Designing a minibinder against a Death on curing protein

The target was a Death on curing protein from Micromonosporaceae, possibly a single domain of it.

Target sequence: MDLIDQHERDAAEHLAAHGLRVDAGCVPIVRDILIRETRHEADFYAGTGTVPGNTELMRICAVQLWHAGAVEDALLLSRARGTSMDATGAIDAELMLGAGVARTQEYVSALRTDEARQILDEIAWV

The site ran along a helix where small, nonpolar residues (Ala11, Ala12, Leu15, Ala16) lay among charged ones (Asp5, Glu8, Arg9, Glu13). It continued over the loop from Gly19 to Arg21, across a helical stretch bearing Glu56, Arg59, Ile60, Val63 and Trp66, and out to Asp92 and Leu95.

The binder was a 74-residue miniprotein, with this starting sequence: MDFEELVERFPRRLGSPASEKDLRRALLAIVNYAAPSPRTRNPFDSEEEAREYLIEELGLTEEEADEFLRLLLR

A model of the two together, with the target as the first chain:
């Protein structure tokens, strides 16, 4: 089984196990998976890892977090999007807005960081 | 539910490993319908279009397509 086929299988299994509207108790599991795959993608393109992140699985996790609607997840999703062109394509900027545009802008603006400024730029065109 | 349980719920109309791959890809493509994304609408504009794809292209029965969508969009 090649890597692409394995990534599609892993993403489908995750989706079958949890659905798109995951139980509240499973949201931390979704975050952990997204963080793990984000690290794999970042390490791969930095030349320190040998296996890229599963961008199909990252997209499923992003949709699940969008439904969950926690405003803090905009940070996780922005970091995931920024790892590669494939990750940017898999995670559309709209998925950072599960808590809504106004609430996300308010939360992110209050952080007053370079990361926050980048997120505000990303969502300005949504 | 794991992936093998999902595959067994939806009979293999093609009788080959390619049909499992097609089912996996359909499952992942239908996610695009359920999310607010520029790419979300690409294969389908409505649940009816997604249902029709499952029946006509993947060979599912009406009951199987309804269960697939219910499981995916829950």
């Amino acid at each position: 089984m090649d890597l692409i086929d394995q990534h599609e299988r892993d993403a489908a299994e995750h989706l079958a196990a949890h659905g798109l509207r995951v139980d509240a108790g499973c949201v931390p599991i979704v975050r952990d998976i997204l963080i793990r795959e984000t690290r794999h993608e970042a390490d791969f393109y930095a030349g320190t890892g040998t296996v890229p992140g599963n961008t199909e699985l990252m997209r499923i996790c992003a949709v699940q977090l969008w439904h969950a609607g926690a405003v803090e997840d905009a940070l996780l999703l922005s970091r995931a999007r920024g790892t590669s062109m494939d990750a940017t394509g898999a995670i559309d900027a709209e998925l950072m807005l599960g808590a809504g545009v106004a609430r996300t802008q308010e939360y992110v603006s209050a952080l007053r960081t370079d990361e926050a400024r980048q997120i505000l730029d990303e969502i300005a065109w949504v | 539910m794991d992936f093998e349980e999902l595959v067994e719920r939806f009979p293999r109309r093609l009788g080959s490993p390619a049909s499992e791959k097609d089912l996996r890809r359909a499952l992942l493509a239908i996610v695009n319908y359920a999310a607010p994304s520029p790419r979300t609408r690409n294969p389908f504009d409505s649940e009816e279009e997604a249902r029709e794809y499952l029946i006509e292209e993947l060979g599912l029965t009406e009951e199987e397509a309804d269960e697939f969508l219910r499981l995916l969009l829950r």

All structures and binding outcomes here were computed, and none was measured. Each round mutated the current lead, meaning the best binder so far, and compared the variant with it.

1. R74E changed the binder's last residue, a loop arginine that only grazed the target from Ala16 to Gly19 and at Arg21. It seemed from the prediction that R74E, placed in the current lead, was unfavorable to binding. The variant could not be positioned reliably. Backbone carbonyls exposed at the end of a helix, as here on the target, tend to suit a positive side chain, which may explain the cost of an acid.

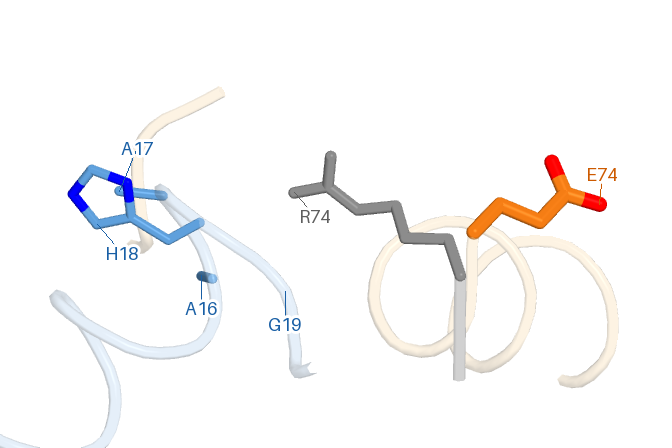
R74E near target Ala16 to Gly19, with the old side chain in gray, the new one in orange and target residues in blue. Here and below, any dashes link polar atoms that lie close in one sampled model; a bond that most other predictions lack is treated as absent in the text.

2. P36Y replaced a loop proline that rested on target Trp66 and Leu95. Predicted affinity after the mutation was reduced, and no dependable binding geometry emerged. Proline both restrains a loop and offers a compact nonpolar ring, and tyrosine may have sacrificed either advantage.

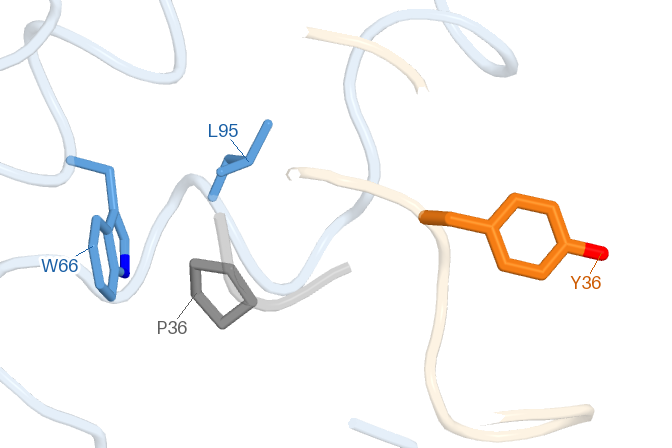
P36Y laid onto the earlier design's pose, beside target Trp66 and Leu95.

3. F3P + R74E altered the binder's helix 1, where Phe3 lay against target Ala12 and Glu13, along with the lightly touching Arg74. With the current lead as the baseline, the pair lowered predicted affinity and left the pose uncertain. R74E had already been unfavorable alone, so the effect of removing the aromatic ring could not be judged.

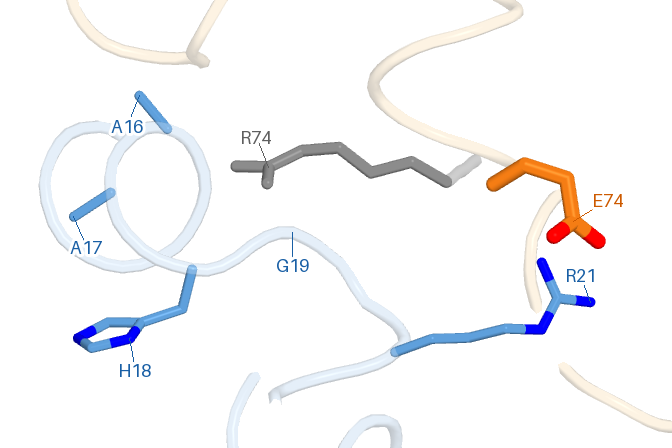
R74E laid onto the earlier design's pose, near target Ala16 to Gly19 and Arg21.

4. L28Y + P36Y changed Leu28 in the binder's helix 2, which contacted target Glu8, Ala11 and Ile60, and the proline on target Trp66 and Leu95. The combination appeared unfavorable to modelled binding, and it yielded no trustworthy complex. Since P36Y had done the same alone, this said little about tyrosine at position 28.

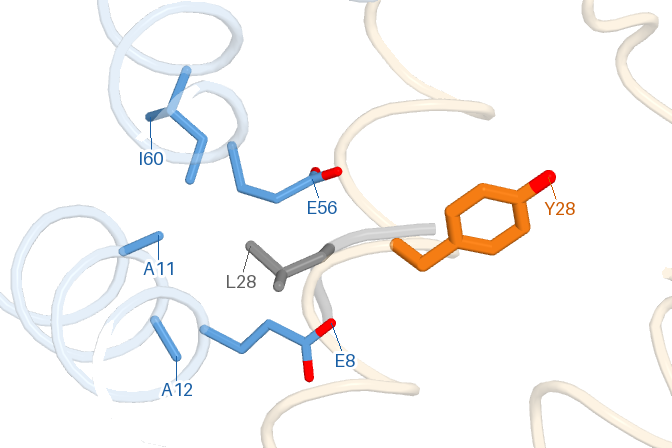
L28Y among target Glu8, Ala11, Ala12, Glu56 and Ile60.

5. P38F + R74D replaced a loop proline lying against target Asp92 and the terminal arginine that brushed the end of the target helix. Computed affinity fell, with no convincing placement of the binder. A second acid at position 74 echoed round 1, although a bulky ring at position 38 could also have been responsible.

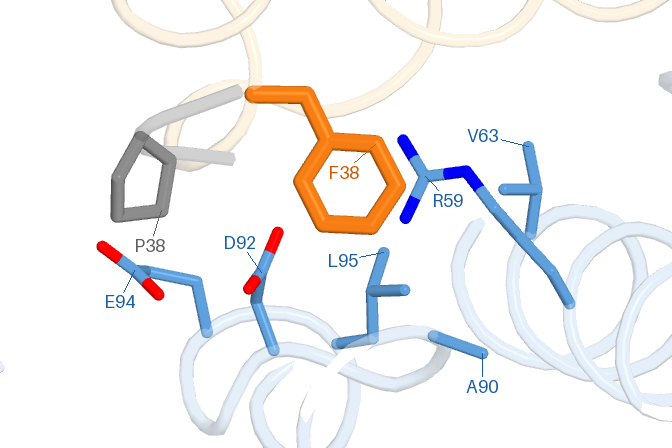
P38F laid onto the earlier design's pose, near target Arg59, Val63, Asp92 and Leu95.

6. T40V exchanged a hydroxyl for a methyl group on a loop residue that made only glancing contact with target Arg59. Against the current lead, it lowered expected affinity, and the pose became unreliable. So faint a contact did not explain the result. Perhaps the hydroxyl helped organize the binder's own loop.

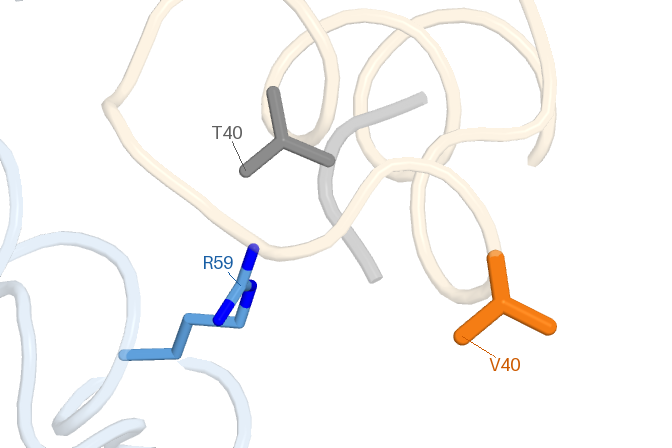
T40V laid onto the earlier design's pose, beside target Arg59.

7. E4L + R24K involved Glu4 in helix 1, which formed a salt bridge with target Arg9, and Arg24 in helix 2, which paired with target Asp5 and lay against Ala12 and the like-charged Arg9. The pair was predicted to be unfavorable to binding, and no pose could be trusted. Leucine cannot form a salt bridge, and lysine has fewer hydrogen-bond donors than arginine, so either could have weakened this charged edge.

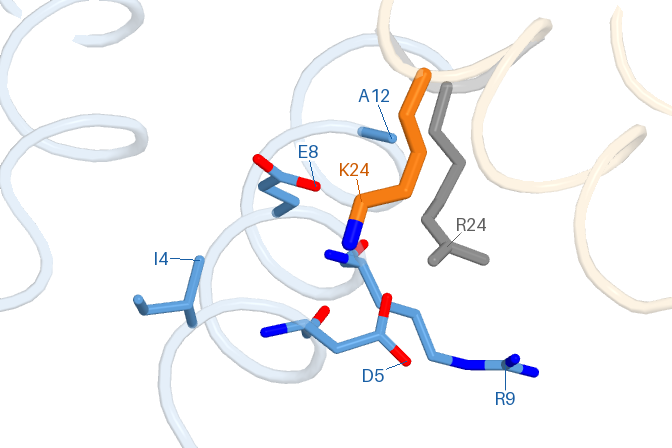
R24K laid onto the earlier design's pose, near target Asp5, Glu8, Arg9 and Ala12.

8. N32Y + P36R replaced Asn32 in helix 2, hydrogen-bonded to target Arg59, and the proline on target Trp66 and Leu95. Predicted affinity afterward was reduced, and the binder's position was unresolved. Both a short polar partner and a compact nonpolar contact had been exchanged for larger groups, and their effects could not be separated.

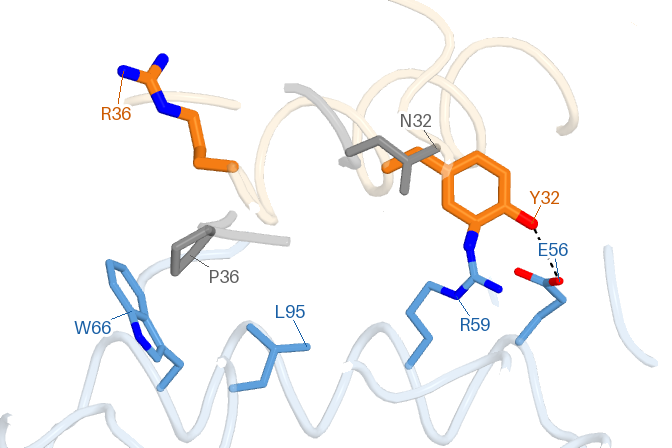
N32Y + P36R with target Glu56, Arg59, Trp66 and Leu95.

9. L28F + L72V changed the leucine touching target Glu8, Ala11 and Ile60, and Leu72 in helix 4, which touched target Leu15. Relative to the current lead, the pair raised predicted affinity greatly, and both mutations were carried forward. Phe28 kept the old contacts and also reached target Ala12 and Glu56. Val72 contacted target Leu15 and Leu20 and formed a backbone-to-backbone hydrogen bond with Leu20. Elsewhere, binder Arg24 gained a salt bridge to target Glu8, and binder Ser37 a hydrogen bond to target Arg59. The ring probably filled the space between target helices more fully, while the shorter valine may have let the backbones approach, but neither could take sole credit.

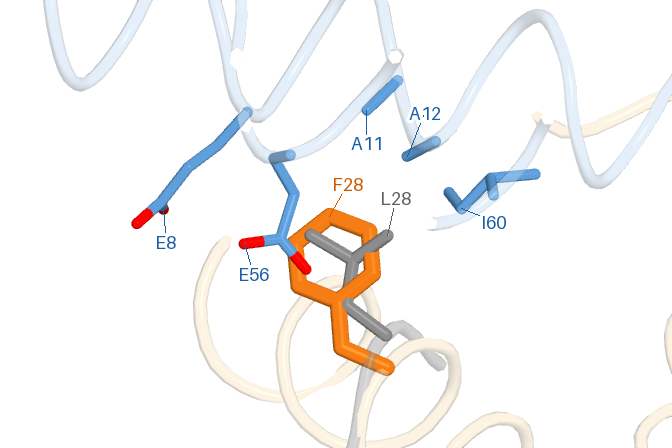
L28F among target Glu8, Ala11, Ala12, Glu56 and Ile60.

10. R25E + I30G altered helix 2 at Arg25, which formed a salt bridge with target Glu8, and Ile30, which had no persistent target contact. In the model the pair seemed strongly unfavorable to binding, and no credible complex formed. Charge reversal could have repelled target Glu8, while glycine could have destabilized the binder's helix.

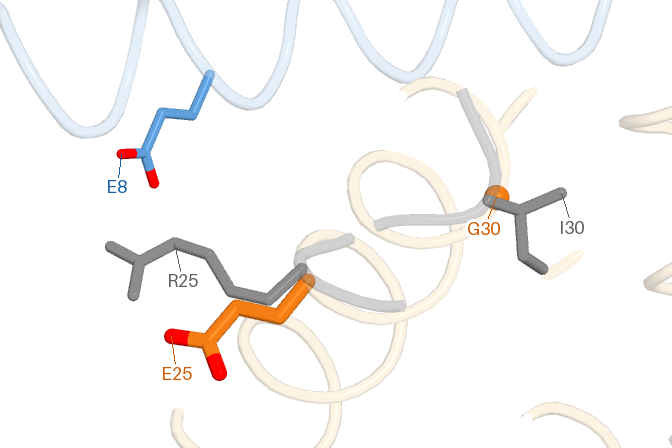
R25E + I30G, shown with target Glu8.

11. V31N + R41K changed Val31 in helix 2, nestled against target Leu15, Leu20 and Val63, and the loop residue Arg41. That arginine paired with target Asp92, hydrogen-bonded to the backbone of target Gly89 and lay against the like-charged Arg59. Computed affinity was sharply reduced, with no reliable pose. Burying a polar amide in a hydrophobic patch was a plausible cause, though lysine might also have failed to reproduce arginine's bonds.

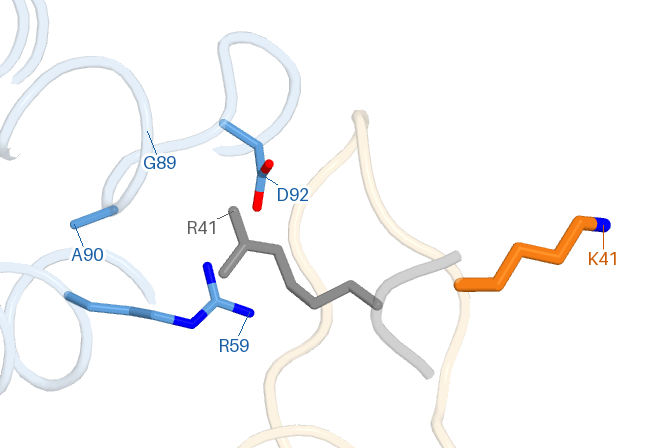
R41K laid onto the earlier design's pose, near target Arg59, Gly89, Ala90 and Asp92.

12. F28A removed the ring that contacted target Glu8, Ala11, Ala12, Glu56 and Ile60. With the current lead as the baseline, it lowered predicted affinity by a large margin. Ala28 made no lasting contact, and its neighbors loosened too: binder Arg24 lost its packing against target Arg9, Arg25 its salt bridge to target Glu8, and Val31 its contact with target Leu20. This single mutation suggested that Phe28 anchored the helix around it.

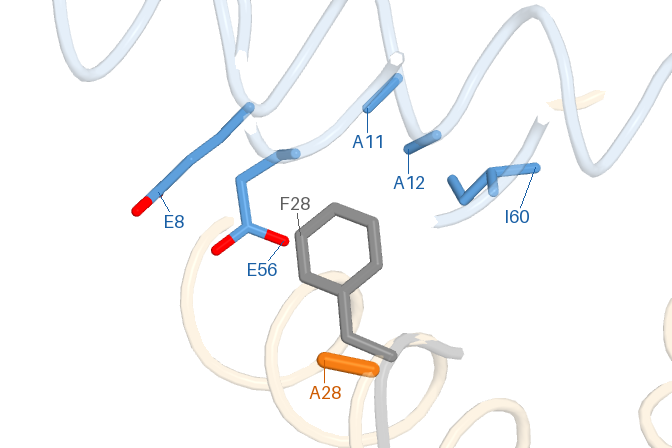
F28A among target Glu8, Ala11, Ala12, Glu56 and Ile60.

13. F3Y added a hydroxyl to the helix 1 ring, which by then only skimmed target Ala12 and Ala16. It seemed that F3Y was favorable to predicted binding, and it was kept. Tyr3 settled against target Arg9, Ala12 and Glu13. A ring with a polar tip probably suited a surface where an alanine was flanked by charges.

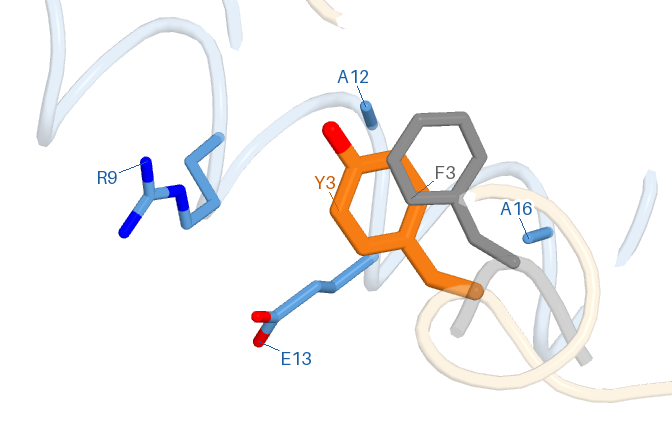
F3Y beside target Arg9, Ala12, Glu13 and Ala16.

14. R41E + L71I changed the arginine that bonded to target Asp92 and Gly89 and leaned on Arg59, together with Leu71 in helix 4, which lay on target Ala16. Expected affinity was reduced. Ile71 preserved its contact, whereas Glu41 no longer engaged the target. Binder Ala35, Ser37 and Pro38 lost their contacts with target Val63, Arg59 and Asp92, respectively, although Ser37 now touched target Glu94. Charge reversal near Asp92 was the likelier cause, but it was not tested alone.

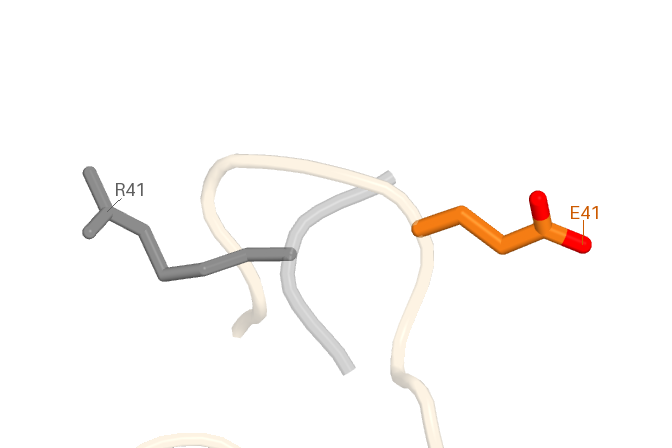
R41E with the old binder laid onto the new pose, and no target residue close enough to be drawn.

15. D2T + E20D altered two loop residues: Asp2, which had no regular target contact, and Glu20, which formed a salt bridge with target Arg9. Compared with the current lead, the pair raised predicted affinity, and both were retained. Thr2 just brushed target Glu13, and Asp20 gave up the salt bridge. Binder Tyr3 gained a backbone hydrogen bond to target Glu13 and Leu27 gained packing on target Leu15, while Glu4 came close to the like-charged Glu13 and Arg24 left target Ala12. Removing an acid at position 2 may have helped the binder settle beside Glu13, but the contacts gave no clear answer.

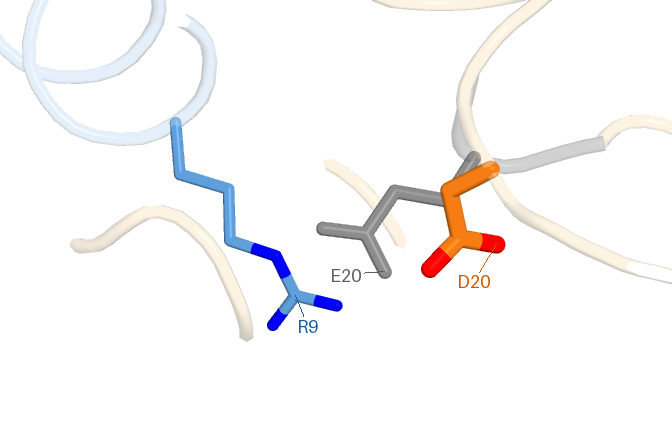
E20D near target Arg9.

16. D20E + N32E lengthened Asp20, which made no sustained target contact, and put a charge on the asparagine hydrogen-bonded to target Arg59. The pair appeared unfavorable to computed binding. Yet Glu20 regained its salt bridge to target Arg9, Glu32 formed one with target Arg59, and binder Arg24 returned to target Ala12. The contacts did not account for the decline, though exposed salt bridges often barely repay the cost of displacing water and ordering side chains.

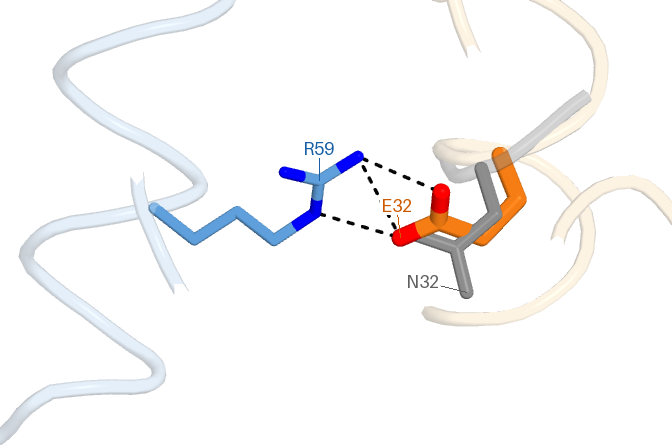
N32E beside target Arg59.

17. L27A + L71A shortened Leu27 in helix 2, which covered target Ala12 and Leu15, and Leu71, which covered target Ala16. Predicted affinity dropped steeply. Ala27 merely grazed target Leu15, and Ala71 target Gly19. Binder Tyr3 lost its packing on target Arg9 and its hydrogen bond to Glu13, and Val72 its packing on target Leu20, although Arg24 again touched target Ala12. The target's alanine-rich face probably needed larger side chains from the binder, but the two losses could not be weighed separately.

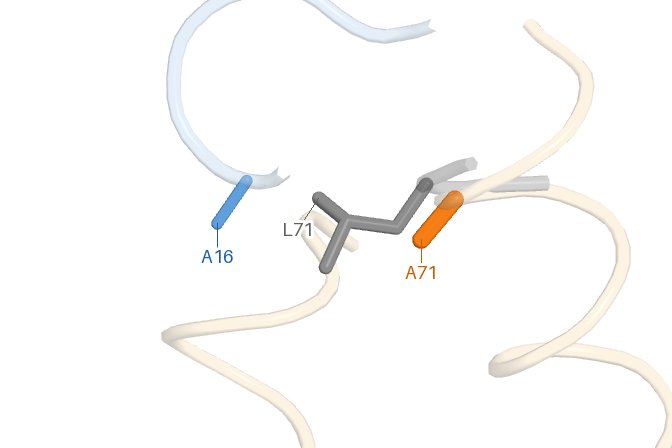
L71A near target Ala16.

18. L27M + N32E changed the leucine on target Ala12 and Leu15 and the asparagine bonded to target Arg59. The pair kept predicted affinity near that of the current lead and was not adopted. Met27 held the old contacts and reached target Ala16, and Glu32 paired with target Arg59. The binder's loop shifted its contacts: Arg39 paired with target Glu56 and neared Arg59, Ser37 traded target Arg59 for Glu94, and Ala35 left target Val63. Both mutations may have been tolerated, or their effects may have cancelled.

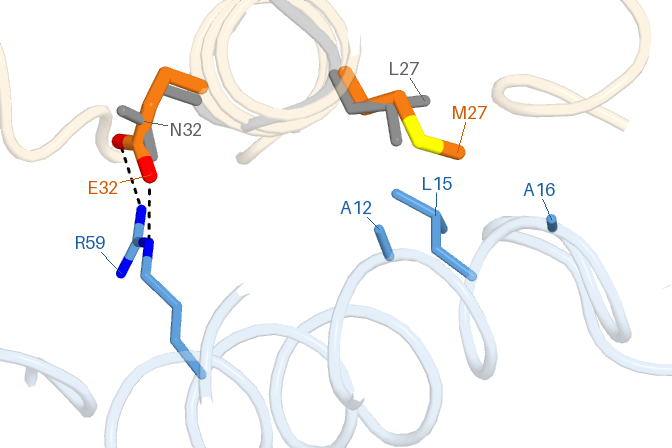
L27M + N32E with target Ala12, Leu15, Ala16 and Arg59.

The best design overall was the one from round 15, carrying D2T + F3Y + E20D + L28F + L72V. It was predicted to bind far better than the starting design, with a confidently modelled interface.

Final sequence: MTYEELVERFPRRLGSPASDKDLRRALFAIVNYAAPSPRTRNPFDSEEEAREYLIEELGLTEEEADEFLRLVLR

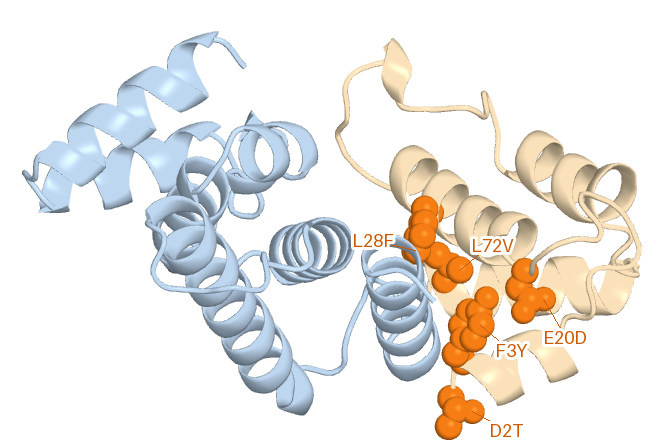
The whole final complex, with the target in pale blue, the binder in pale orange and side chains that differ from the start as orange spheres.

The predictions favored a nonpolar center built around binder Phe28, set between target Ala11, Ala12 and Ile60. Beside it they favored substantial hydrophobic side chains at binder positions 27 and 71 to cover target Ala12, Leu15 and Ala16, and valines at 31 and 72 against target Leu15 and Leu20. Tyrosine was preferred at position 3, where the target surface turned polar. The support was most direct for positions 3 and 28, which were tested singly.

Around that center, the favored design kept binder Arg24 facing target Asp5 and Glu8, Asn32 facing target Arg59, Pro36 on target Trp66 and Leu95, and Arg41 facing target Asp92. Its Arg74 hydrogen-bonded to the backbone of target Ala16 and His18 at the helix end.

The predictions argued against alanine at binder position 28, tyrosine at 36, valine at 40 and glutamate at 74. Less certainly, because the mutations came in pairs, they discouraged acids at 25 and 41, a polar residue at 31, glycine within helix 2, and alanines at 27 and 71. Added salt bridges did not guarantee better predicted binding, and the largest gain came with fuller nonpolar packing.